Researcher: The target is a DUF4177 domain-containing protein from Desulfobulbales: MKIIIGIFQNKEEVTKFHKYRMLDISSLTEVGPFFSKNQALSWMKELHSQIDNSEVAYIPENGDSKLKWYGFTFEE

The starting nanobody, numbered sequentially along its chain, is: EVQLVESGGGLVQAGGSLRLFCAASGFTVSSYIMAWLRQAPGKRREWVALILTSGSTYYADSVKDRFTISRDNAKNTVSLQMNSLKPEDTAIYFCARGIIDERDLWGQGTQVTVSS

Modeller: All structures and binding outcomes here are computed, not measured.

Researcher: How do I33V and S54L look for binding? In CDR1, Ile33 rests against the target's Glu46 and Leu47, with a backbone hydrogen bond to Gln50. In CDR2, Ser54 grazes Glu46.

Modeller: Poor: predicted binding deteriorates sharply, with no reliable pose. Valine may be too short, or leucine too bulky, beside this target helix.

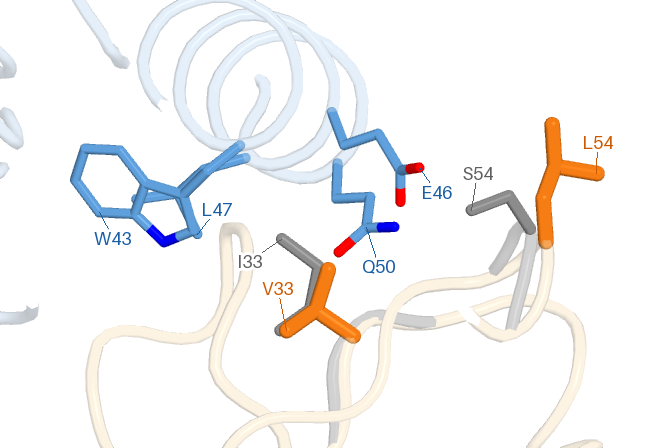
I33V and S54L overlaid on the earlier pose near target Glu46, Leu47 and Gln50, with old side chains gray, new ones orange and target residues blue. The close-ups each come from a single predicted structure, whose polar contacts are dashed; the description keeps to bonds found in a majority of the models.

Researcher: Does I33L with L52D weaken the hold? Ile33 has those same contacts, and CDR2's Leu52 lies against target Trp43 and Glu46.

Modeller: Yes, the predicted hold is greatly reduced, and no dependable pose emerges. Aspartate would put negative charge beside Glu46 and remove greasy contact with Trp43, making it the likelier culprit.

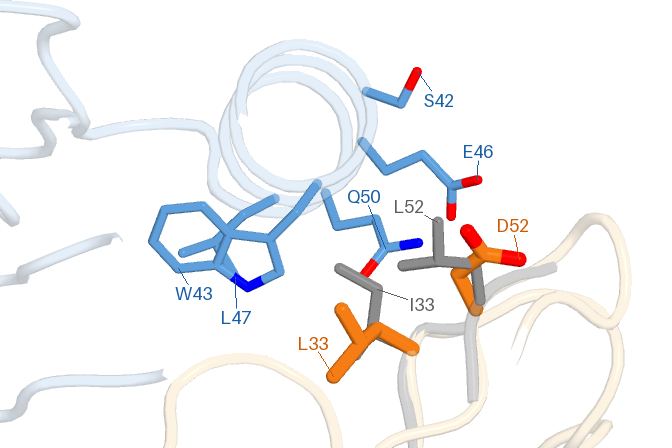
I33L and L52D overlaid on the earlier pose near target Trp43, Glu46 and Leu47.

Researcher: Were the binder to carry L52F and Y58F, how would it fare? Leu52 meets target Trp43 and Glu46, while CDR2's Tyr58 meets Phe34 and Gln39.

Modeller: Likely far worse, with its placement uncertain. A rigid ring may not fit at 52, or Tyr58's hydroxyl may matter.

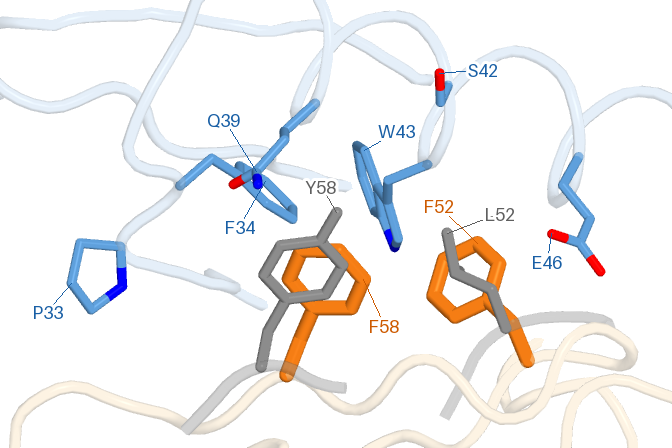
L52F and Y58F near target Phe34, Gln39, Trp43 and Glu46.

Researcher: Suppose E102R and R103G are introduced in CDR3, where neither old residue steadily touches the target. What happens?

Modeller: Binding is predicted to improve, and both swaps are kept. Arg102 only brushes target Met1 and Gly103 has no steady partner, so contacts explain little. Removing an acid near the target's Glu75 might help.

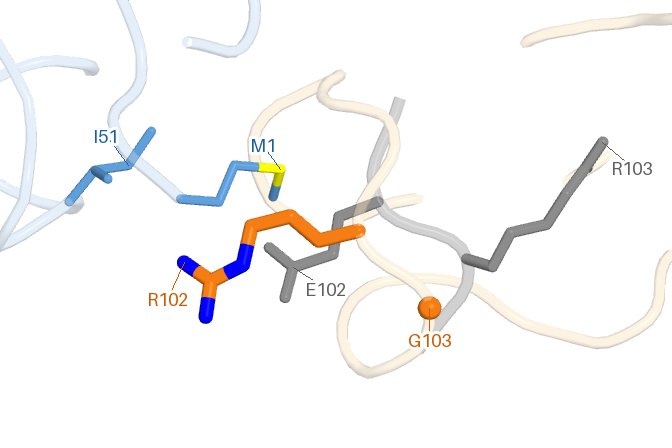
E102R and R103G near target Met1 and Ile51.

Researcher: How do L52D and I99L look on that design? Leu52 contacts target Trp43 and Glu46, and CDR3's Ile99 contacts Val31 and Trp43.

Modeller: Predicted binding falls steeply, leaving no credible pose. Aspartate at 52 is again suspect, though Leu99 could contribute.

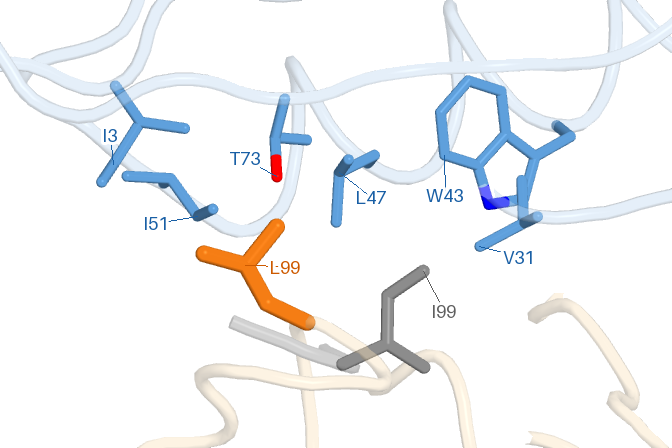
I99L near target Val31 and Trp43.

Researcher: Does I33L with L52M loosen the grip? Ile33 touches target Glu46, Leu47 and Gln50, and Leu52 touches Trp43 and Glu46.

Modeller: No, the predicted grip becomes much firmer, making this the best design so far. Leu33 keeps the backbone bond to Gln50 but loses the other packing. Met52 reaches target Ser42 as well as Trp43 and Glu46, and the binder's Ile99 gains Thr73. Flexible methionine may follow the helix surface better, though neither swap is isolated.

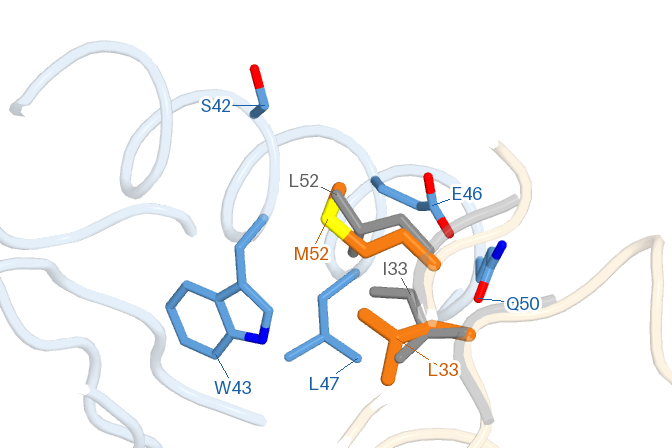
I33L and L52M near target Ser42, Trp43, Glu46 and Gln50.

Researcher: How would L33H and R102F fare against that? Leu33 has its backbone bond to target Gln50, and Arg102 now leans on Met1.

Modeller: Likely far worse, without a trustworthy pose. Histidine's polar ring may suit position 33 less than an aliphatic chain does, but Phe102 could share the blame.

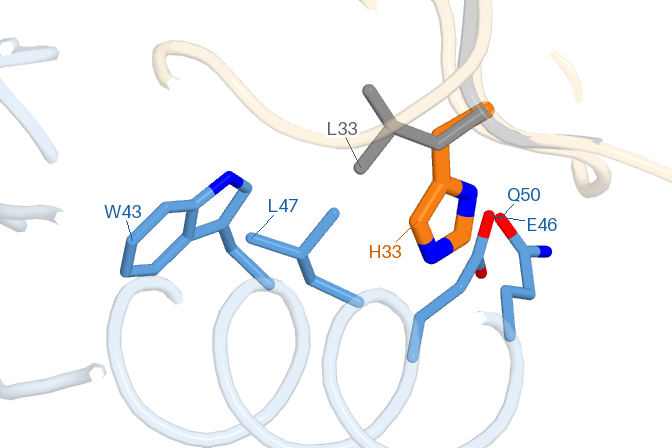
L33H overlaid on the earlier pose near target Leu47 and Gln50.

Researcher: Suppose L33H comes with I100L instead. Leu33 bonds to target Gln50, and CDR3's Ile100 nestles against Ile3 and Ile51.

Modeller: Binding would probably weaken greatly, and the pose is again unresolved. The shared histidine is the simplest explanation, leaving Leu100 hard to judge.

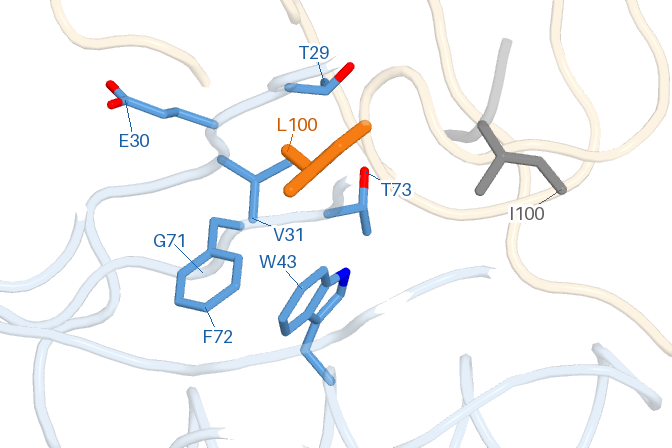
I100L overlaid on the earlier pose near target Val31, Trp43 and Thr73.

Researcher: How do Y32W and M52G look? CDR1's Tyr32 lies on target Gln50, and Met52 spans Ser42, Trp43 and Glu46.

Modeller: Very poor for predicted binding, with no settled pose. Glycine removes the side chain covering that helix patch, and tryptophan may crowd Gln50.

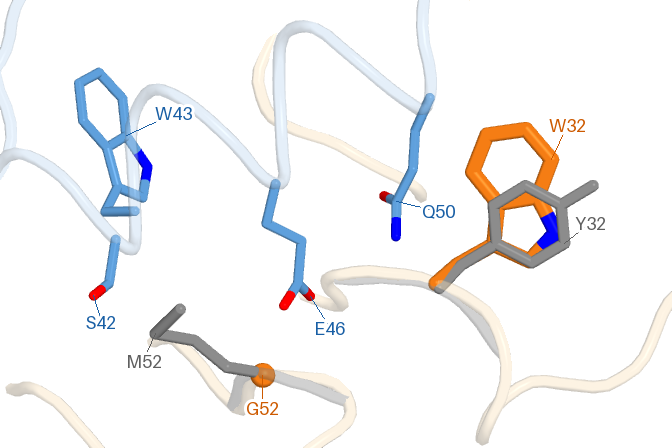
Y32W and M52G overlaid on the earlier pose near target Trp43, Glu46 and Gln50.

Researcher: Does L33P with M52L reduce the hold? Leu33's backbone bonds to target Gln50, and Met52 covers Ser42, Trp43 and Glu46.

Modeller: Yes, the predicted hold drops drastically, and no convincing pose remains. Leucine at 52 is tolerated in the starting design, so suspicion falls on proline, which lacks a backbone NH and could distort the loop.

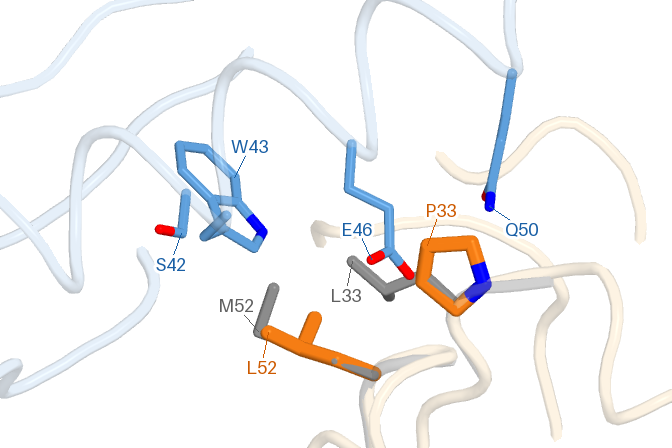
L33P and M52L overlaid on the earlier pose near target Trp43, Glu46 and Gln50.

Researcher: Were it to carry T53L and D101A, how would it compare? CDR2's Thr53 hydrogen-bonds to target Glu46 through both backbone and side chain. CDR3's Asp101 has a backbone bond to Glu75, despite their like charges.

Modeller: Likely far worse. Leu53 retains packing and the backbone bond but has no hydroxyl to offer Glu46. Ala101 merely rests on Glu75. The lost hydrogen bonds probably outweigh any relief from repulsion.

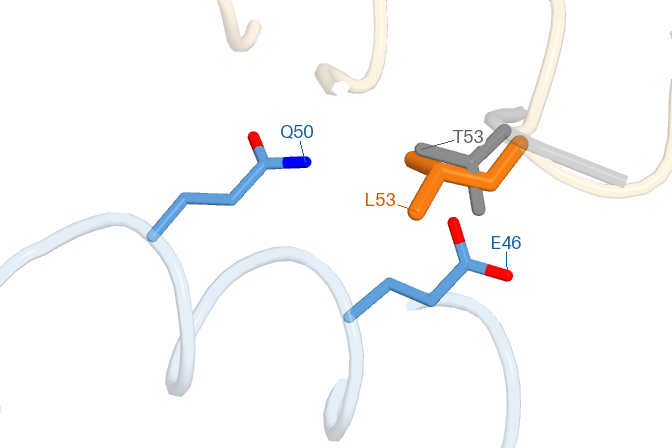
T53L near target Glu46 and Gln50.

Researcher: Suppose we introduce M52E and I99L. Met52 lies along target Ser42, Trp43 and Glu46, while Ile99 touches Thr29, Val31, Trp43 and Thr73.

Modeller: Predicted binding weakens severely, with no reliable placement. Glutamate is about methionine's length, but would probably repel Glu46. Leu99 appears only alongside an acid at 52, so its own effect is unknown.

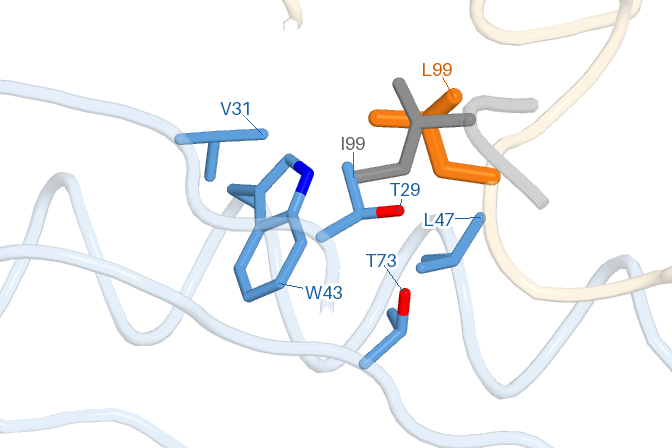
I99L overlaid on the earlier pose near target Thr29, Val31, Trp43 and Thr73.

Researcher: How do L50S and I99V look? CDR2's Leu50 sits against target Val31, which Ile99 also touches along with Thr29, Trp43 and Thr73.

Modeller: Poor: predicted binding deteriorates. Ser50 has no steady contact, and Val99 only skims target Thr29 and Leu47. The binder's Leu33 picks up Trp43, but Ile100 loses Ile51. Both smaller side chains probably leave the hydrophobic patch underfilled.

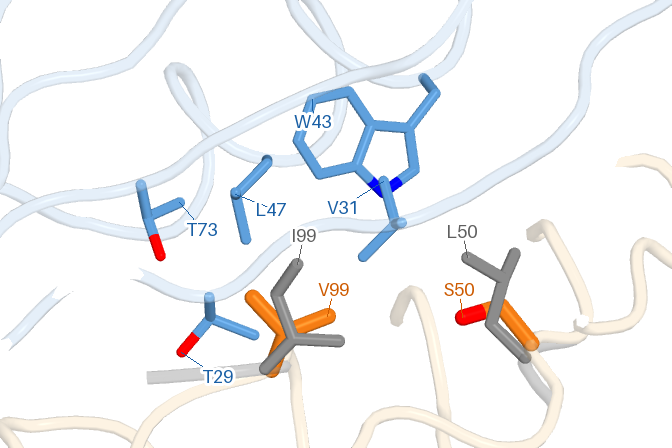
L50S and I99V near target Thr29, Val31, Trp43 and Leu47.

Researcher: Do G98S and D104S in CDR3 weaken the hold? Gly98 just brushes target Leu47, and Asp104 has no lasting contact.

Modeller: No, the predicted hold becomes firmer, and both swaps carry forward. Ser98 hydrogen-bonds to target Gln50 and packs against Ile51, although Ile99 loses Val31 and Thr73. Ser104 makes no steady contact, so the new bond is the likelier cause, though shedding a negative charge may also help.

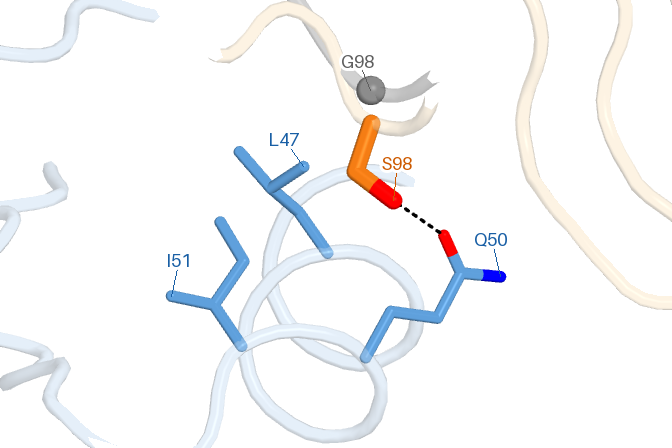
G98S near target Leu47, Gln50 and Ile51.

Researcher: How would Y32R and D101S fare against the best design so far? Tyr32 rests on target Gln50, and Asp101 now only grazes Glu75.

Modeller: Likely worse. Arg32 stays against Gln50 and bonds to its backbone, and Ser101 bonds to Glu75, but the binder's Ile100 loses Ile51. The added hydrogen bonds may not repay the lost hydrophobic packing.

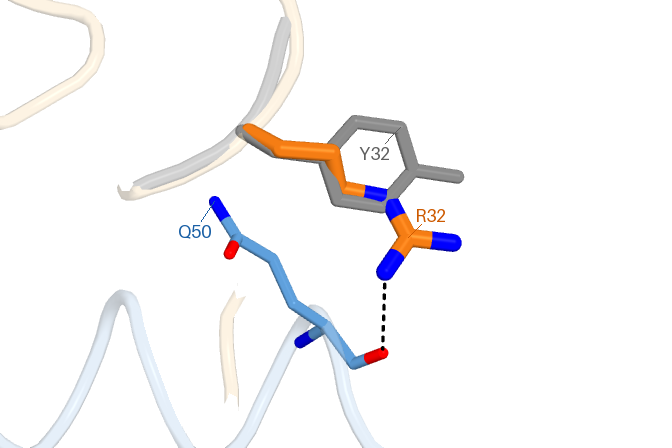
Y32R near target Gln50.

Researcher: Suppose S98G and R102Y go in. Ser98 engages target Gln50 and Ile51, and Arg102 now lightly touches Glu75.

Modeller: Binding would probably weaken. Gly98 just skims target Leu47, Tyr102 settles on Met1, and the binder's Ser31 gains a backbone bond to Gln50. Losing serine's contacts plausibly costs more, as might losing the positive charge near Glu75.

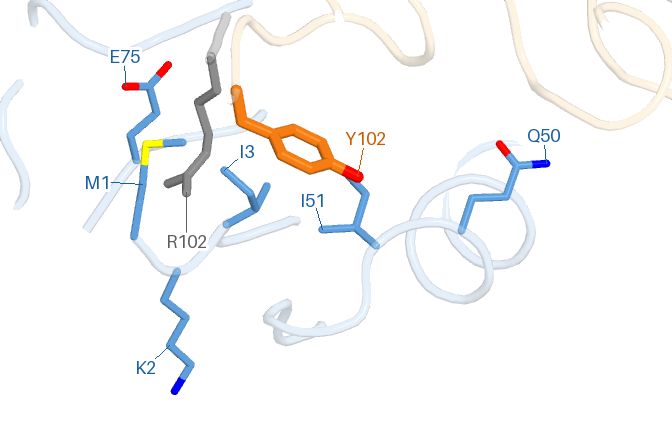
R102Y near target Met1, Ile3 and Glu75.

Researcher: How do S31D and I100D look? CDR1's Ser31 grazes target Gln50, and Ile100 sits against Ile3 and Ile51.

Modeller: Unfavorable, with predicted binding declining. Asp31 still only grazes Gln50, while Asp100 trades its hydrophobic contacts for a like charge near Glu75, probably the main cost. Elsewhere, the binder's Leu33 gains Glu46 and Ile99 regains Val31, which Leu50 loses.

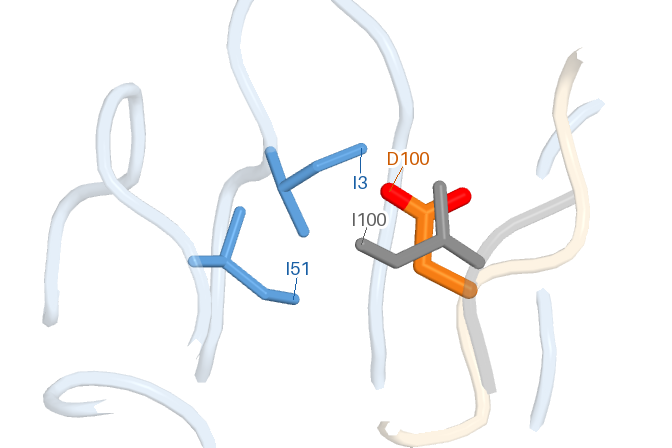
I100D near target Ile3 and Ile51.

Researcher: Does L33S with Y58D reduce the hold? Leu33 bonds to target Gln50 through its backbone, and Tyr58 lies against Phe34 and Gln39.

Modeller: Yes, the predicted hold is greatly reduced, and the pose becomes uncertain. Both swaps replace sizeable side chains with small polar ones, and aspartate is unlikely to match a ring against Phe34.

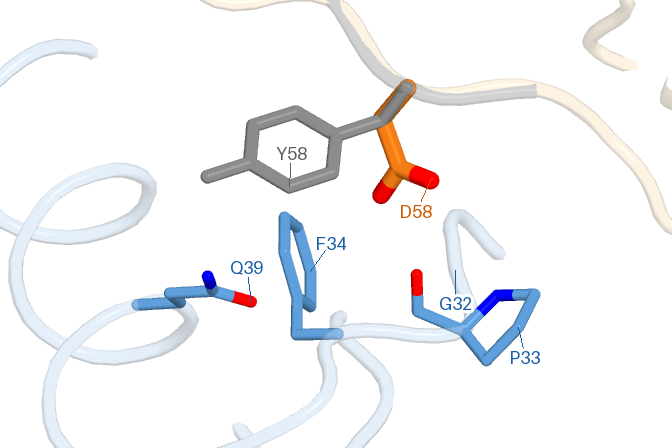
Y58D overlaid on the earlier pose near target Phe34 and Gln39.

Researcher: Were it to carry L33F and S98G, how would it fare? Both old residues bond to target Gln50, and Ser98 also touches Ile51.

Modeller: Likely far worse, with no dependable pose. Other designs with Gly98 keep their pose, which suggests phenylalanine is too bulky at 33.

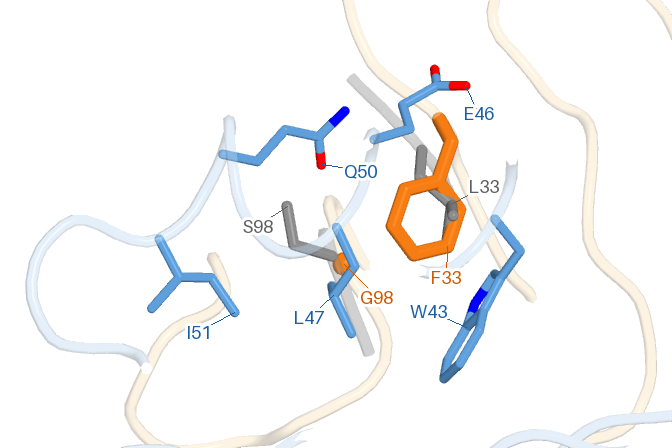
L33F and S98G near target Leu47, Gln50 and Ile51.

Researcher: Which design is best overall?

Modeller: The one carrying I33L, L52M, G98S, E102R, R103G and D104S, which has a confidently modelled interface and is predicted to bind far better than the start: EVQLVESGGGLVQAGGSLRLFCAASGFTVSSYLMAWLRQAPGKRREWVALIMTSGSTYYADSVKDRFTISRDNAKNTVSLQMNSLKPEDTAIYFCARSIIDRGSLWGQGTQVTVSS

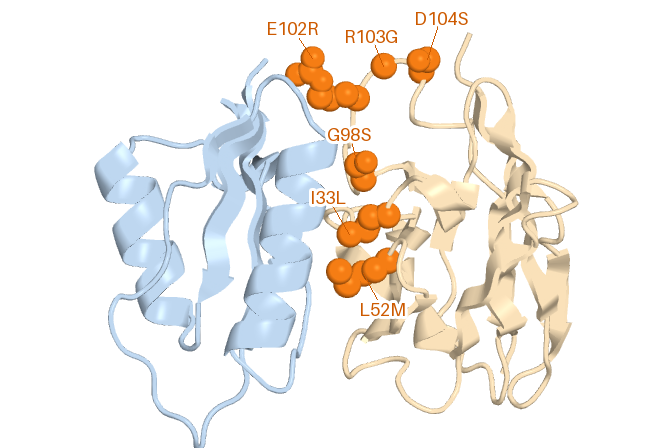
The final complex, with the target pale blue, the binder pale orange and changed side chains as orange spheres.

Researcher: What does this target want from a binder?

Modeller: The predictions favor close, uncharged packing along the target helix from Ser42 to Gln50. On the binder, that means flexible methionine at 52, leucine at 33 and tyrosine at 32, with the hydroxyls of Thr53 and Ser98 bonding to target Glu46 and Gln50.

They also favor hydrophobic cover nearby: binder Ile99 on target Trp43, Ile100 on Ile3 and Ile51, Leu50 and framework Trp47 on Val31, and Tyr58 on Phe34. Framework Arg44 and Asp61 add contacts with target Ile25 and Pro33, though neither is varied.

Avoid acids at 52 and 100, rings or proline at 33, and shrinking the hydrophobic side chains. Extra hydrogen bonds seem a poor trade for lost packing. Because every variant pairs two swaps, these single-position preferences remain inferences.